A histidine on a loop, with a second histidine close by, marks this site on the target, the PTS system glucose-specific EIICBA component from Lachnospiraceae. The site also offers methionines, valines and several acidic residues. The binder is a 63-residue minibinder that meets it with two helices. All structures and outcomes described here are a structural model's predictions, plausible but untested.

Target sequence: MGEEKAGISQKELKAFLTGKVIELKEVNDGVFSEGIMGEGMAIIPENNLLYAPADAIVSVLMQDSRHACGLTLENGMELLLHVGIDTVDMNGDGFRYLVSEGQKVAAGTPLLEFDRDKIKAAGHRDVTVCIVTEPAGAENLRFMTGIKGEAGITSVAVFE

Starting design: MEKTEAEKIRERRRRVAARLLRAVARFVDENPDPSPEDREEEEEILKNMLADLLELIRQIRRQ

This is the structural model for those sequences.
Amino acid sequence: MGEEKAGISQKELKAFLTGKVIELKEVNDGVFSEGIMGEGMAIIPENNLLYAPADAIVSVLMQDSRHACGLTLENGMELLLHVGIDTVDMNGDGFRYLVSEGQKVAAGTPLLEFDRDKIKAAGHRDVTVCIVTEPAGAENLRFMTGIKGEAGITSVAVFE
Amino acid sequence: MEKTEAEKIRERRRRVAARLLRAVARFVDENPDPSPEDREEEEEILKNMLADLLELIRQIRRQ
């Protein structure tokens, strides 16, 4: 009677950076941390390479500032990965895409190289957010915060 | 009736832009009268949000 359906589609997002995984509220940036762009979490990076957290299509790149990536998963979930806070004002200095819009990527694919030293020299924090901008009907979305993430390996979100 | 991959990408771009526009509106609504000490910081936050939005809008219009 209480049998769960066979299509147990437990899905996950892998860590998009190596570093401390924190709650979105802890970013305390006045924008992302308030949840108005969506739920999510953040990582305080220890590395300089941003990875795809799931199999996806690269759907949004910022052509001039290059500090953010939008991804669309097969189930329709949309993510915004935003490197650093206020980093748009660096005008692309220290950021280089490794992918193109429309490209299909697998979880663990490198997306973007960024220079944390340049971010800090510009007066910005390098904490990087992953925002679920469109949940597409995902249920039981849960974020794994307060842990050390290893890029491409650690699960940082689960959903159905 | 099917959408091309290019049309799907444009729709996704528009959705991200719409959320960012809503974030700008909410920021303004929630920070109406900053103290003199906070004004410069809040203006910089707003400028950067608008720069993100403007760049994305330009990409949408170029198609």
């Amino acid at each position: 009677m209480g049998e769960e359906k066979a299509g147990i589609s437990q899905k996950e997002l892998k860590a998009f950076l190596t570093g401390k995984v924190i709650e979105l509220k802890e970013v305390n940036d006045g924008v992302f941390s308030e949840g108005i762009m969506g739920e999510g979490m953040a990582i305080i990076p220890e590395n300089n390479l941003l990875y795809a957290p799931a199999d996806a299509i690269v759907s949004v790149l910022m052509q001039d500032s290059r500090h953010a990536c939008g991804l669309t998963l097969e189930n329709g979930m949309e993510l915004l990965l935003h490197v650093g806070i206020d980093t748009v004002d660096m005008n692309g200095d220290g950021f280089r895409y490794l992918v193109s819009e429309g490209q299909k990527v697998a979880a663990g694919t490198p997306l973007l190289e960024f220079d944390r030293d340049k971010i800090k020299a510009a007066g910005h924090r390098d904490v990087t957010v992953c925002i679920v901008t469109e949940p597409a009907g995902a249920e039981n979305l849960r974020f794994m915060t307060g842990i050390k993430g290893e890029a491409g390996i650690t699960s940082v979100a689960v959903f159905e | 009736m099917e959408k091309t991959e290019a049309e799907k990408i444009r729709e996704r771009r528009r959705r991200v832009a719409a959320r960012l526009l809503r974030a700008v509106a909410r920021f303004v609504d929630e920070n109406p009268d900053p103290s003199p000490e906070d004004r410069e910081e809040e203006e910089e936050i707003l400028k950067n949000m608008l720069a993100d939005l403007l760049e994305l809008i330009r990409q949408i219009r170029r198609q």

At the start, binder helix 1 pairs R13 and R15 with target E101 and E78, and lies over target I36 and M37. Helix 2 runs from target D86 and V88, past H67, to the stretch from L61 to S65. Each variant is made from the parent, meaning the best design so far, and is compared with it. Substitutions are carried forward only when a variant becomes the new parent.

The Q59E variant scores level with the parent. On helix 2, Q59 hydrogen bonds to the backbone of target L61 and Q63 and rests against M62 and Q63. Glutamate keeps only the Q63 contacts and sits near the like charge of target E101. Binder D52 gains a hydrogen bond to target H82, which may offset the losses.

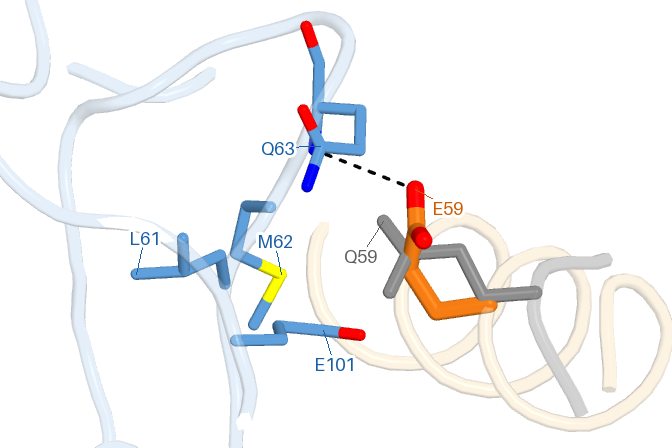
Q59E beside target L61, M62, Q63 and E101, with the old side chain gray, the new one orange and target residues blue. Throughout, dashed lines are the polar contacts of just the one model drawn; the text goes by what most predictions agree on, which may be fewer bonds.

Together, E55R and R58I on helix 2 make a poorer predicted binder. In the parent, E55 hydrogen bonds to the backbone of target Q63, D64 and S65, and R58 forms a salt bridge with target D64. The variant cannot be placed reliably. Arginine cannot accept hydrogen bonds as glutamate does, and isoleucine cannot pair with an acid, so either substitution could be responsible.

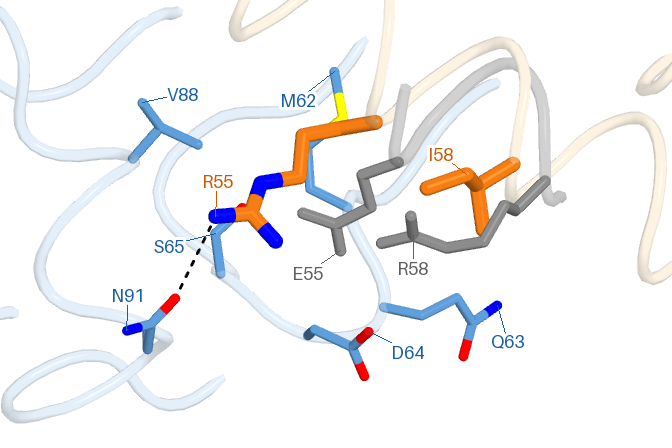
E55R and R58I with target M62, Q63, D64, S65 and V88.

A variant with A23I on helix 1 and A51Q on helix 2 scores below the parent. A23 sits against target I36 and M37, and A51 against target V88. Larger side chains may crowd these close approaches, but the variant's position is uncertain and the two effects cannot be separated.

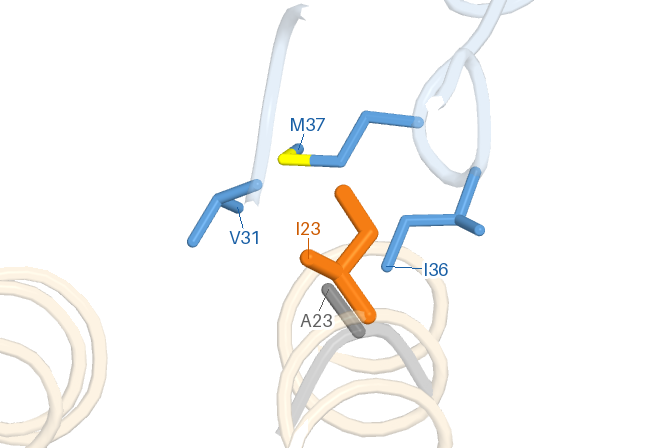
A23I near target V31, I36 and M37, with the variant laid onto the earlier design's pose.

V16Y, on helix 1, leaves the score about where it was. Valine only grazes target V60, whereas tyrosine lies against V60, G70 and T133 and hydrogen bonds to the backbone of L79. Binder R19 also gains a salt bridge with target E134. The added contacts bring no clear benefit, for reasons they do not reveal.

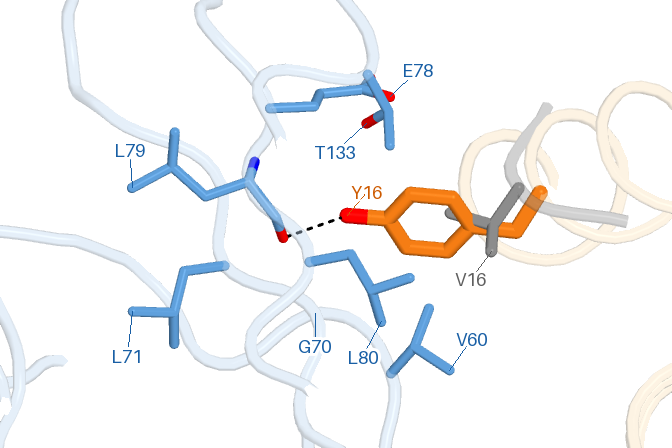
V16Y among target V60, G70, L79 and T133.

With R12E, also on helix 1, the design is inferior by the score. R12 leans on target S59 and T72 and hydrogen bonds to T72, while the glutamate variant has no dependable modelled arrangement. Shortening the side chain may forfeit those contacts, and a negative charge probably suits the neighbourhood of target E78 poorly.

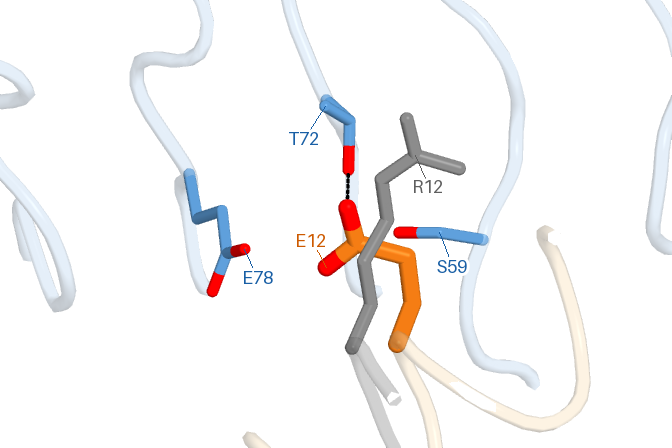
R12E with target S59, T72 and E78.

The R19A variant is a poorer predicted binder than the parent. From helix 1, R19 reaches target M37 and T133, lying against both and hydrogen bonding to their backbones. Alanine has neither the reach nor the side-chain donors for this, which is the likely cause, although the variant's own contacts are too uncertain to read.

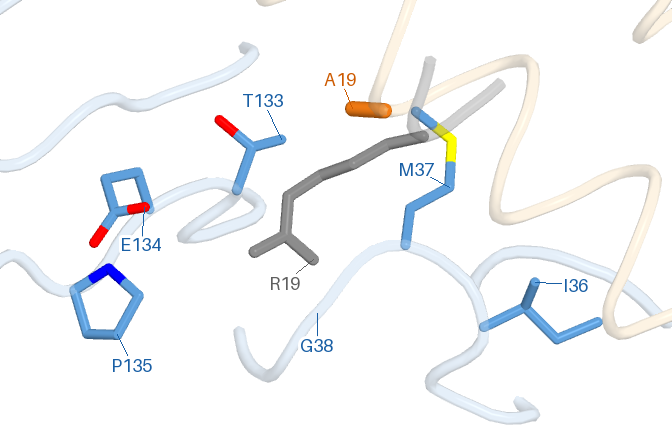
R19A with target I36, M37, T133 and E134.

L56T, on helix 2, scores below the parent. Leucine makes only glancing contact with target V60 and M62, and the model gives the threonine variant no settled position. Such light contact hardly explains the result. A polar, beta-branched residue may weaken the helix or its hydrophobic face.

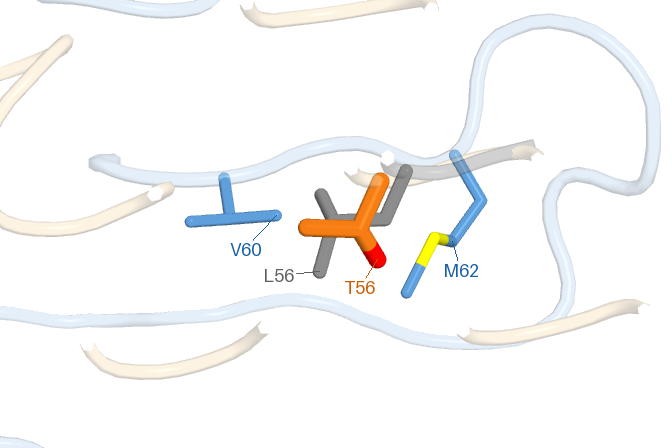
L56T next to target V60 and M62.

The substitution R26K on helix 1 makes no appreciable difference to the score. Lysine rests on target I36 as arginine does, suggesting that either long, positively charged side chain can serve here.

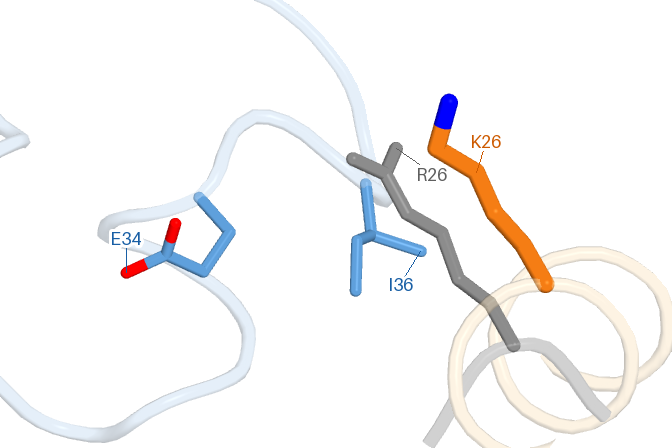
R26K with target E34 and I36.

V16A gives a far better predicted binder and becomes the new parent. Alanine settles against target V60, which valine only brushed. Elsewhere on helix 1, R19 gains a salt bridge with target E78 and F27 meets target V31 and I36, while R12 leaves target T72 and A23 leaves target I36. A small residue that favors helices may let the whole helix seat differently. Since tyrosine is tolerated here, a simple lack of room is not the explanation.

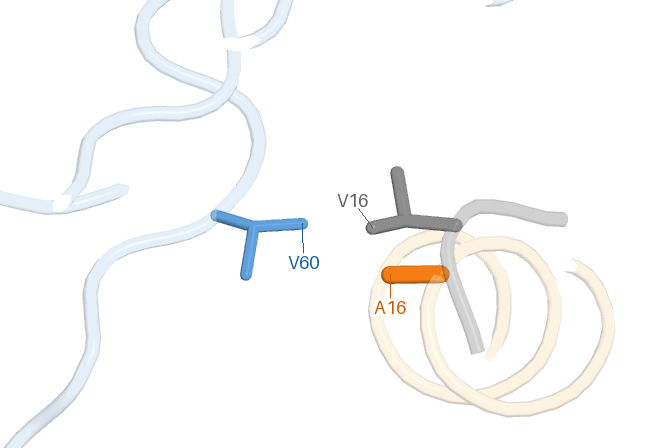
V16A beside target V60.

Adding E41R on helix 2 yields a variant that scores far above the parent, and it is carried forward with V16A. E41 has no consistent partner on the target, but arginine forms a salt bridge with target D86 and hydrogen bonds to the backbone of D29. Binder I45 gains contact with target V31, while A23 and A51 lose theirs with target M37 and V88. The gain probably comes from offering a long, positive side chain to acidic loops.

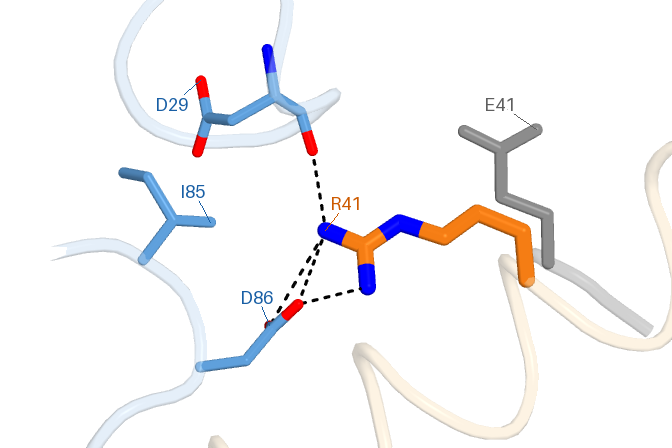
E41R with target D29, I85 and D86.

By the score, N48K is far inferior to this parent. On helix 2, N48 hydrogen bonds to target D86 and lies against D86 and V88. Lysine keeps the packing and forms a salt bridge with target D89, but the hydrogen bond goes. Among other shifts, binder R41 loses its links to target D29 and D86, and F27 leaves target V31. The new charge pair seems a poor trade for the network around D86.

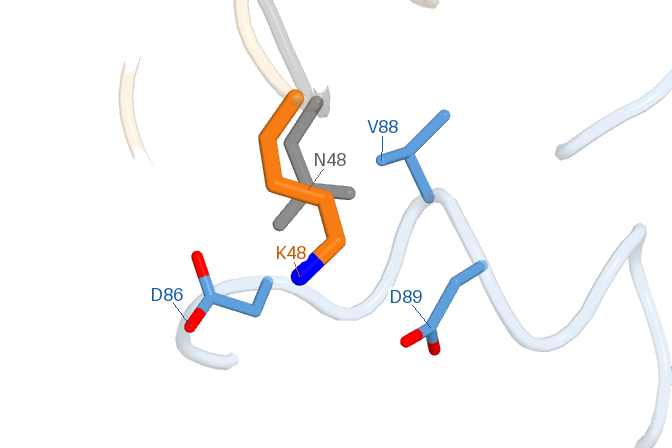
N48K with target D86, V88 and D89.

Combining D52F and Q59D on helix 2 produces a far poorer predicted binder. D52 hydrogen bonds to target H67 and touches M62 and V88, whereas phenylalanine lies on M62 and H67 without that bond. D59 gives up target L61 and M62 and sits near the like charge of D64, and binder R62 loses its hydrogen bond to target Q63. This variant alone cannot apportion the loss.

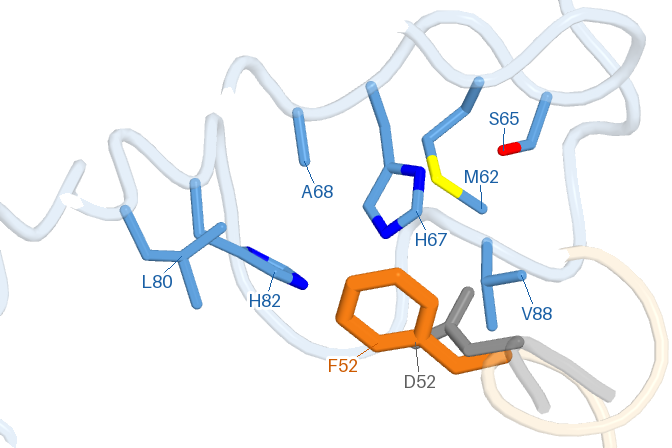
D52F among target M62, H67, H82 and V88.

Q59D on its own scores far below the parent, so it is enough to cause a large drop without D52F. Aspartate keeps the contacts with target Q63 but loses the L61 backbone bond and the M62 packing. Q59E loses these too, at no evident cost in an earlier parent. The difference may lie in the shorter side chain placing its charge by target D64 rather than E101, or in the changed parent.

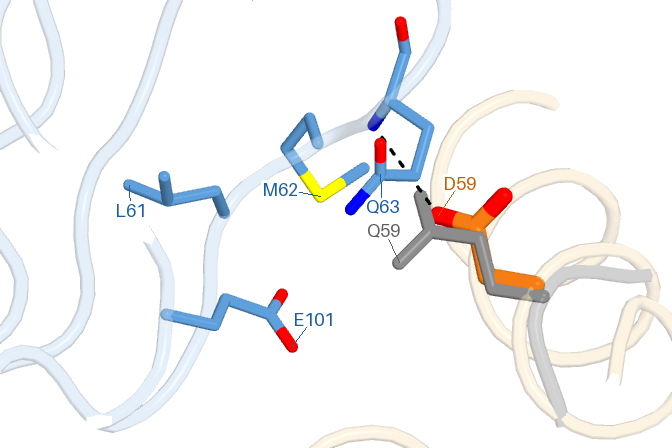
Q59D with target L61, M62, Q63 and E101.

The pair N48K and D52F is far inferior by the score. K48 forms salt bridges with target D86 and D89, and F52 lies against target M62, H67 and H82. However, the parent's hydrogen bonds from these positions to D86 and H67 disappear, and binder R41 again loses its salt bridge. Because N48K alone causes a large drop, the effect of phenylalanine remains unknown.

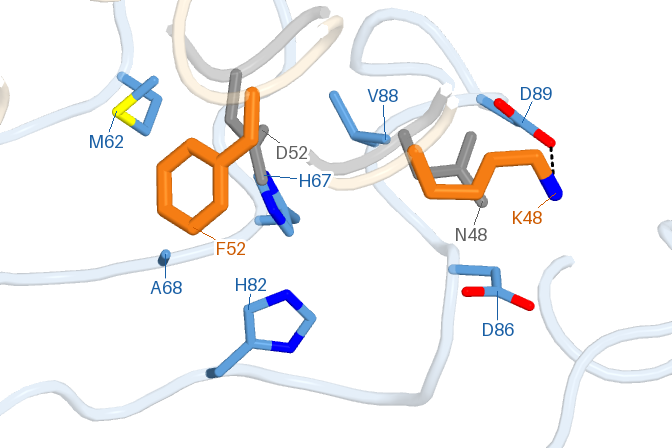
D52F and N48K with target M62, H67, H82, D86 and D89.

Q63M, at the binder's C-terminus, scores on a par with the parent. Neither glutamine nor methionine makes lasting contact with the target from this loop position, which fits the unchanged result.

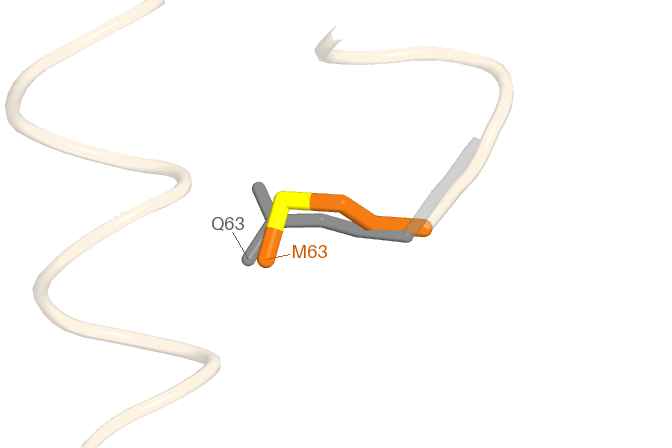
Binder substitution Q63M, with no target residue near enough to be drawn.

With R14E and L20Q on helix 1, the variant is a better predicted binder, and both substitutions join the parent. Position 14 has no regular target contact before or after. L20 has none in the parent either, and Q20 just skims target M37. Binder A23 and A51 regain target M37 and V88, while I45 loses target V31. A small change in seating or in the binder's own charge balance may help, but neither substitution can be credited alone.

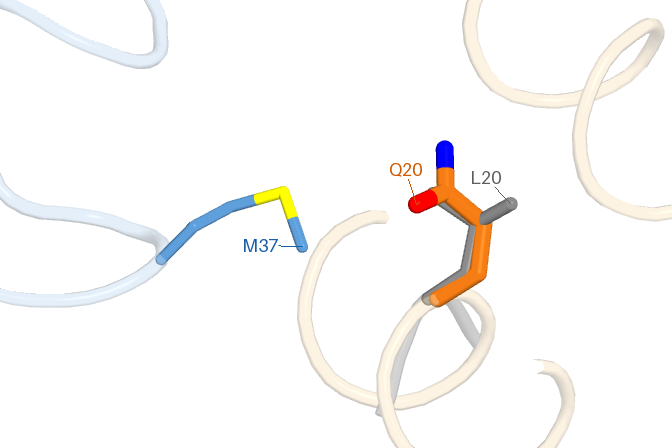
L20Q beside target M37.

The L56F variant scores below the new parent. Leucine now rests on target M62, and phenylalanine extends that contact to V60. At the same time, binder D52 loses its hydrogen bond to target H67 and A23 parts from target M37. The larger ring may gain its local packing by displacing other parts of the interface.

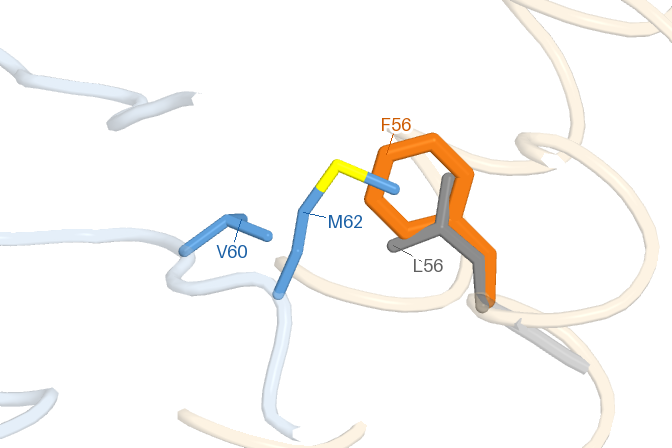
L56F with target V60 and M62.

R62Q, at the end of helix 2, is neither superior nor inferior by the score. Arginine hydrogen bonds to target Q63 and forms a salt bridge with D64. Glutamine scarcely reaches target Q63, and binder Q59 also slips off target M62. These contacts appear to add little, perhaps because they lie at the rim, where water competes for polar groups.

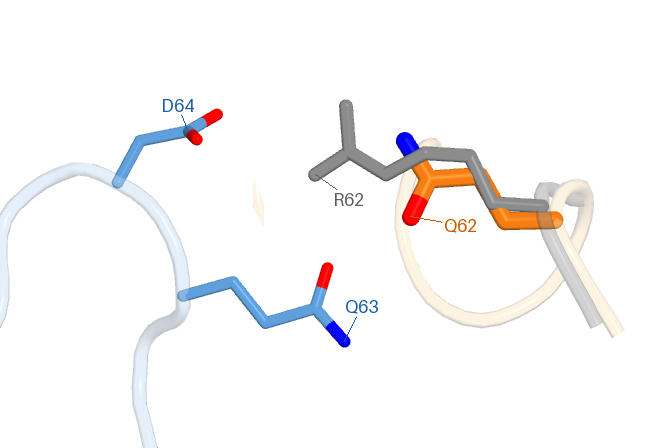
R62Q with target Q63 and D64.

D52E scores about the same as the parent, which stays in place. Glutamate preserves aspartate's hydrogen bond to target H67 and its packing against M62 and V88, and adds packing on H67 and a hydrogen bond to H82. Either acid seems able to serve the histidine, with no clear reward for the longer reach.

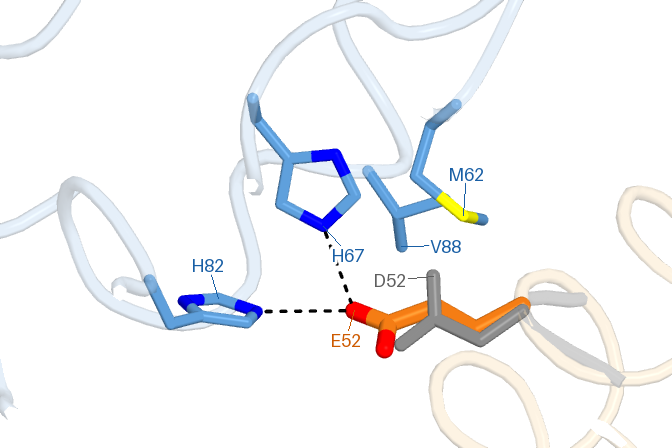
D52E with target M62, H67, H82 and V88.

The best design overall carries R14E, V16A, L20Q and E41R. It is a far better predicted binder than the starting design, and its interface is modelled with confidence.

Final design: MEKTEAEKIRERRERAAARQLRAVARFVDENPDPSPEDREREEEILKNMLADLLELIRQIRRQ

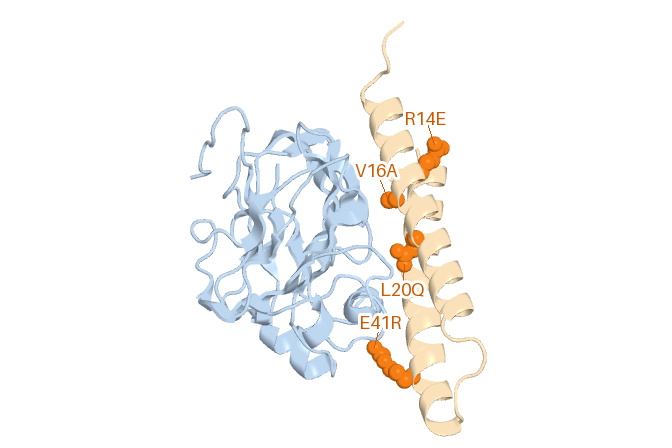
The whole final complex, with the target pale blue, the binder pale orange and the side chains that differ from the start as orange spheres.

On helix 1, the predictions favor alanine at position 16, against target V60, flanked by arginines. R13 pairs with target E101, R15 and R19 pair with target E78, and replacing R12 with an acid or R19 with alanine lowers the score. Further along, A23 and F27 cover the target's hydrophobic patch of V31, I36 and M37, and position 26 takes arginine or lysine. E14 and Q20 are favored as a pair.

On helix 2, they favor arginine at 41 and asparagine at 48, both engaging target D86, and an acid of either length at 52 for target H67. Leucine at 56, against target M62, is preferred to threonine or phenylalanine. E55 and Q59 hydrogen bond to the target backbone between L61 and S65, although E55 is tested only alongside another substitution. Binder positions 62 and 63 tolerate the changes tried.

The predictions argue against lysine at 48 and aspartate at 59, and against the paired changes of E55R with R58I and A23I with A51Q. More broadly, they disfavor a new salt bridge or a larger hydrophobic contact that comes at the cost of the existing polar links to target D86 and H67.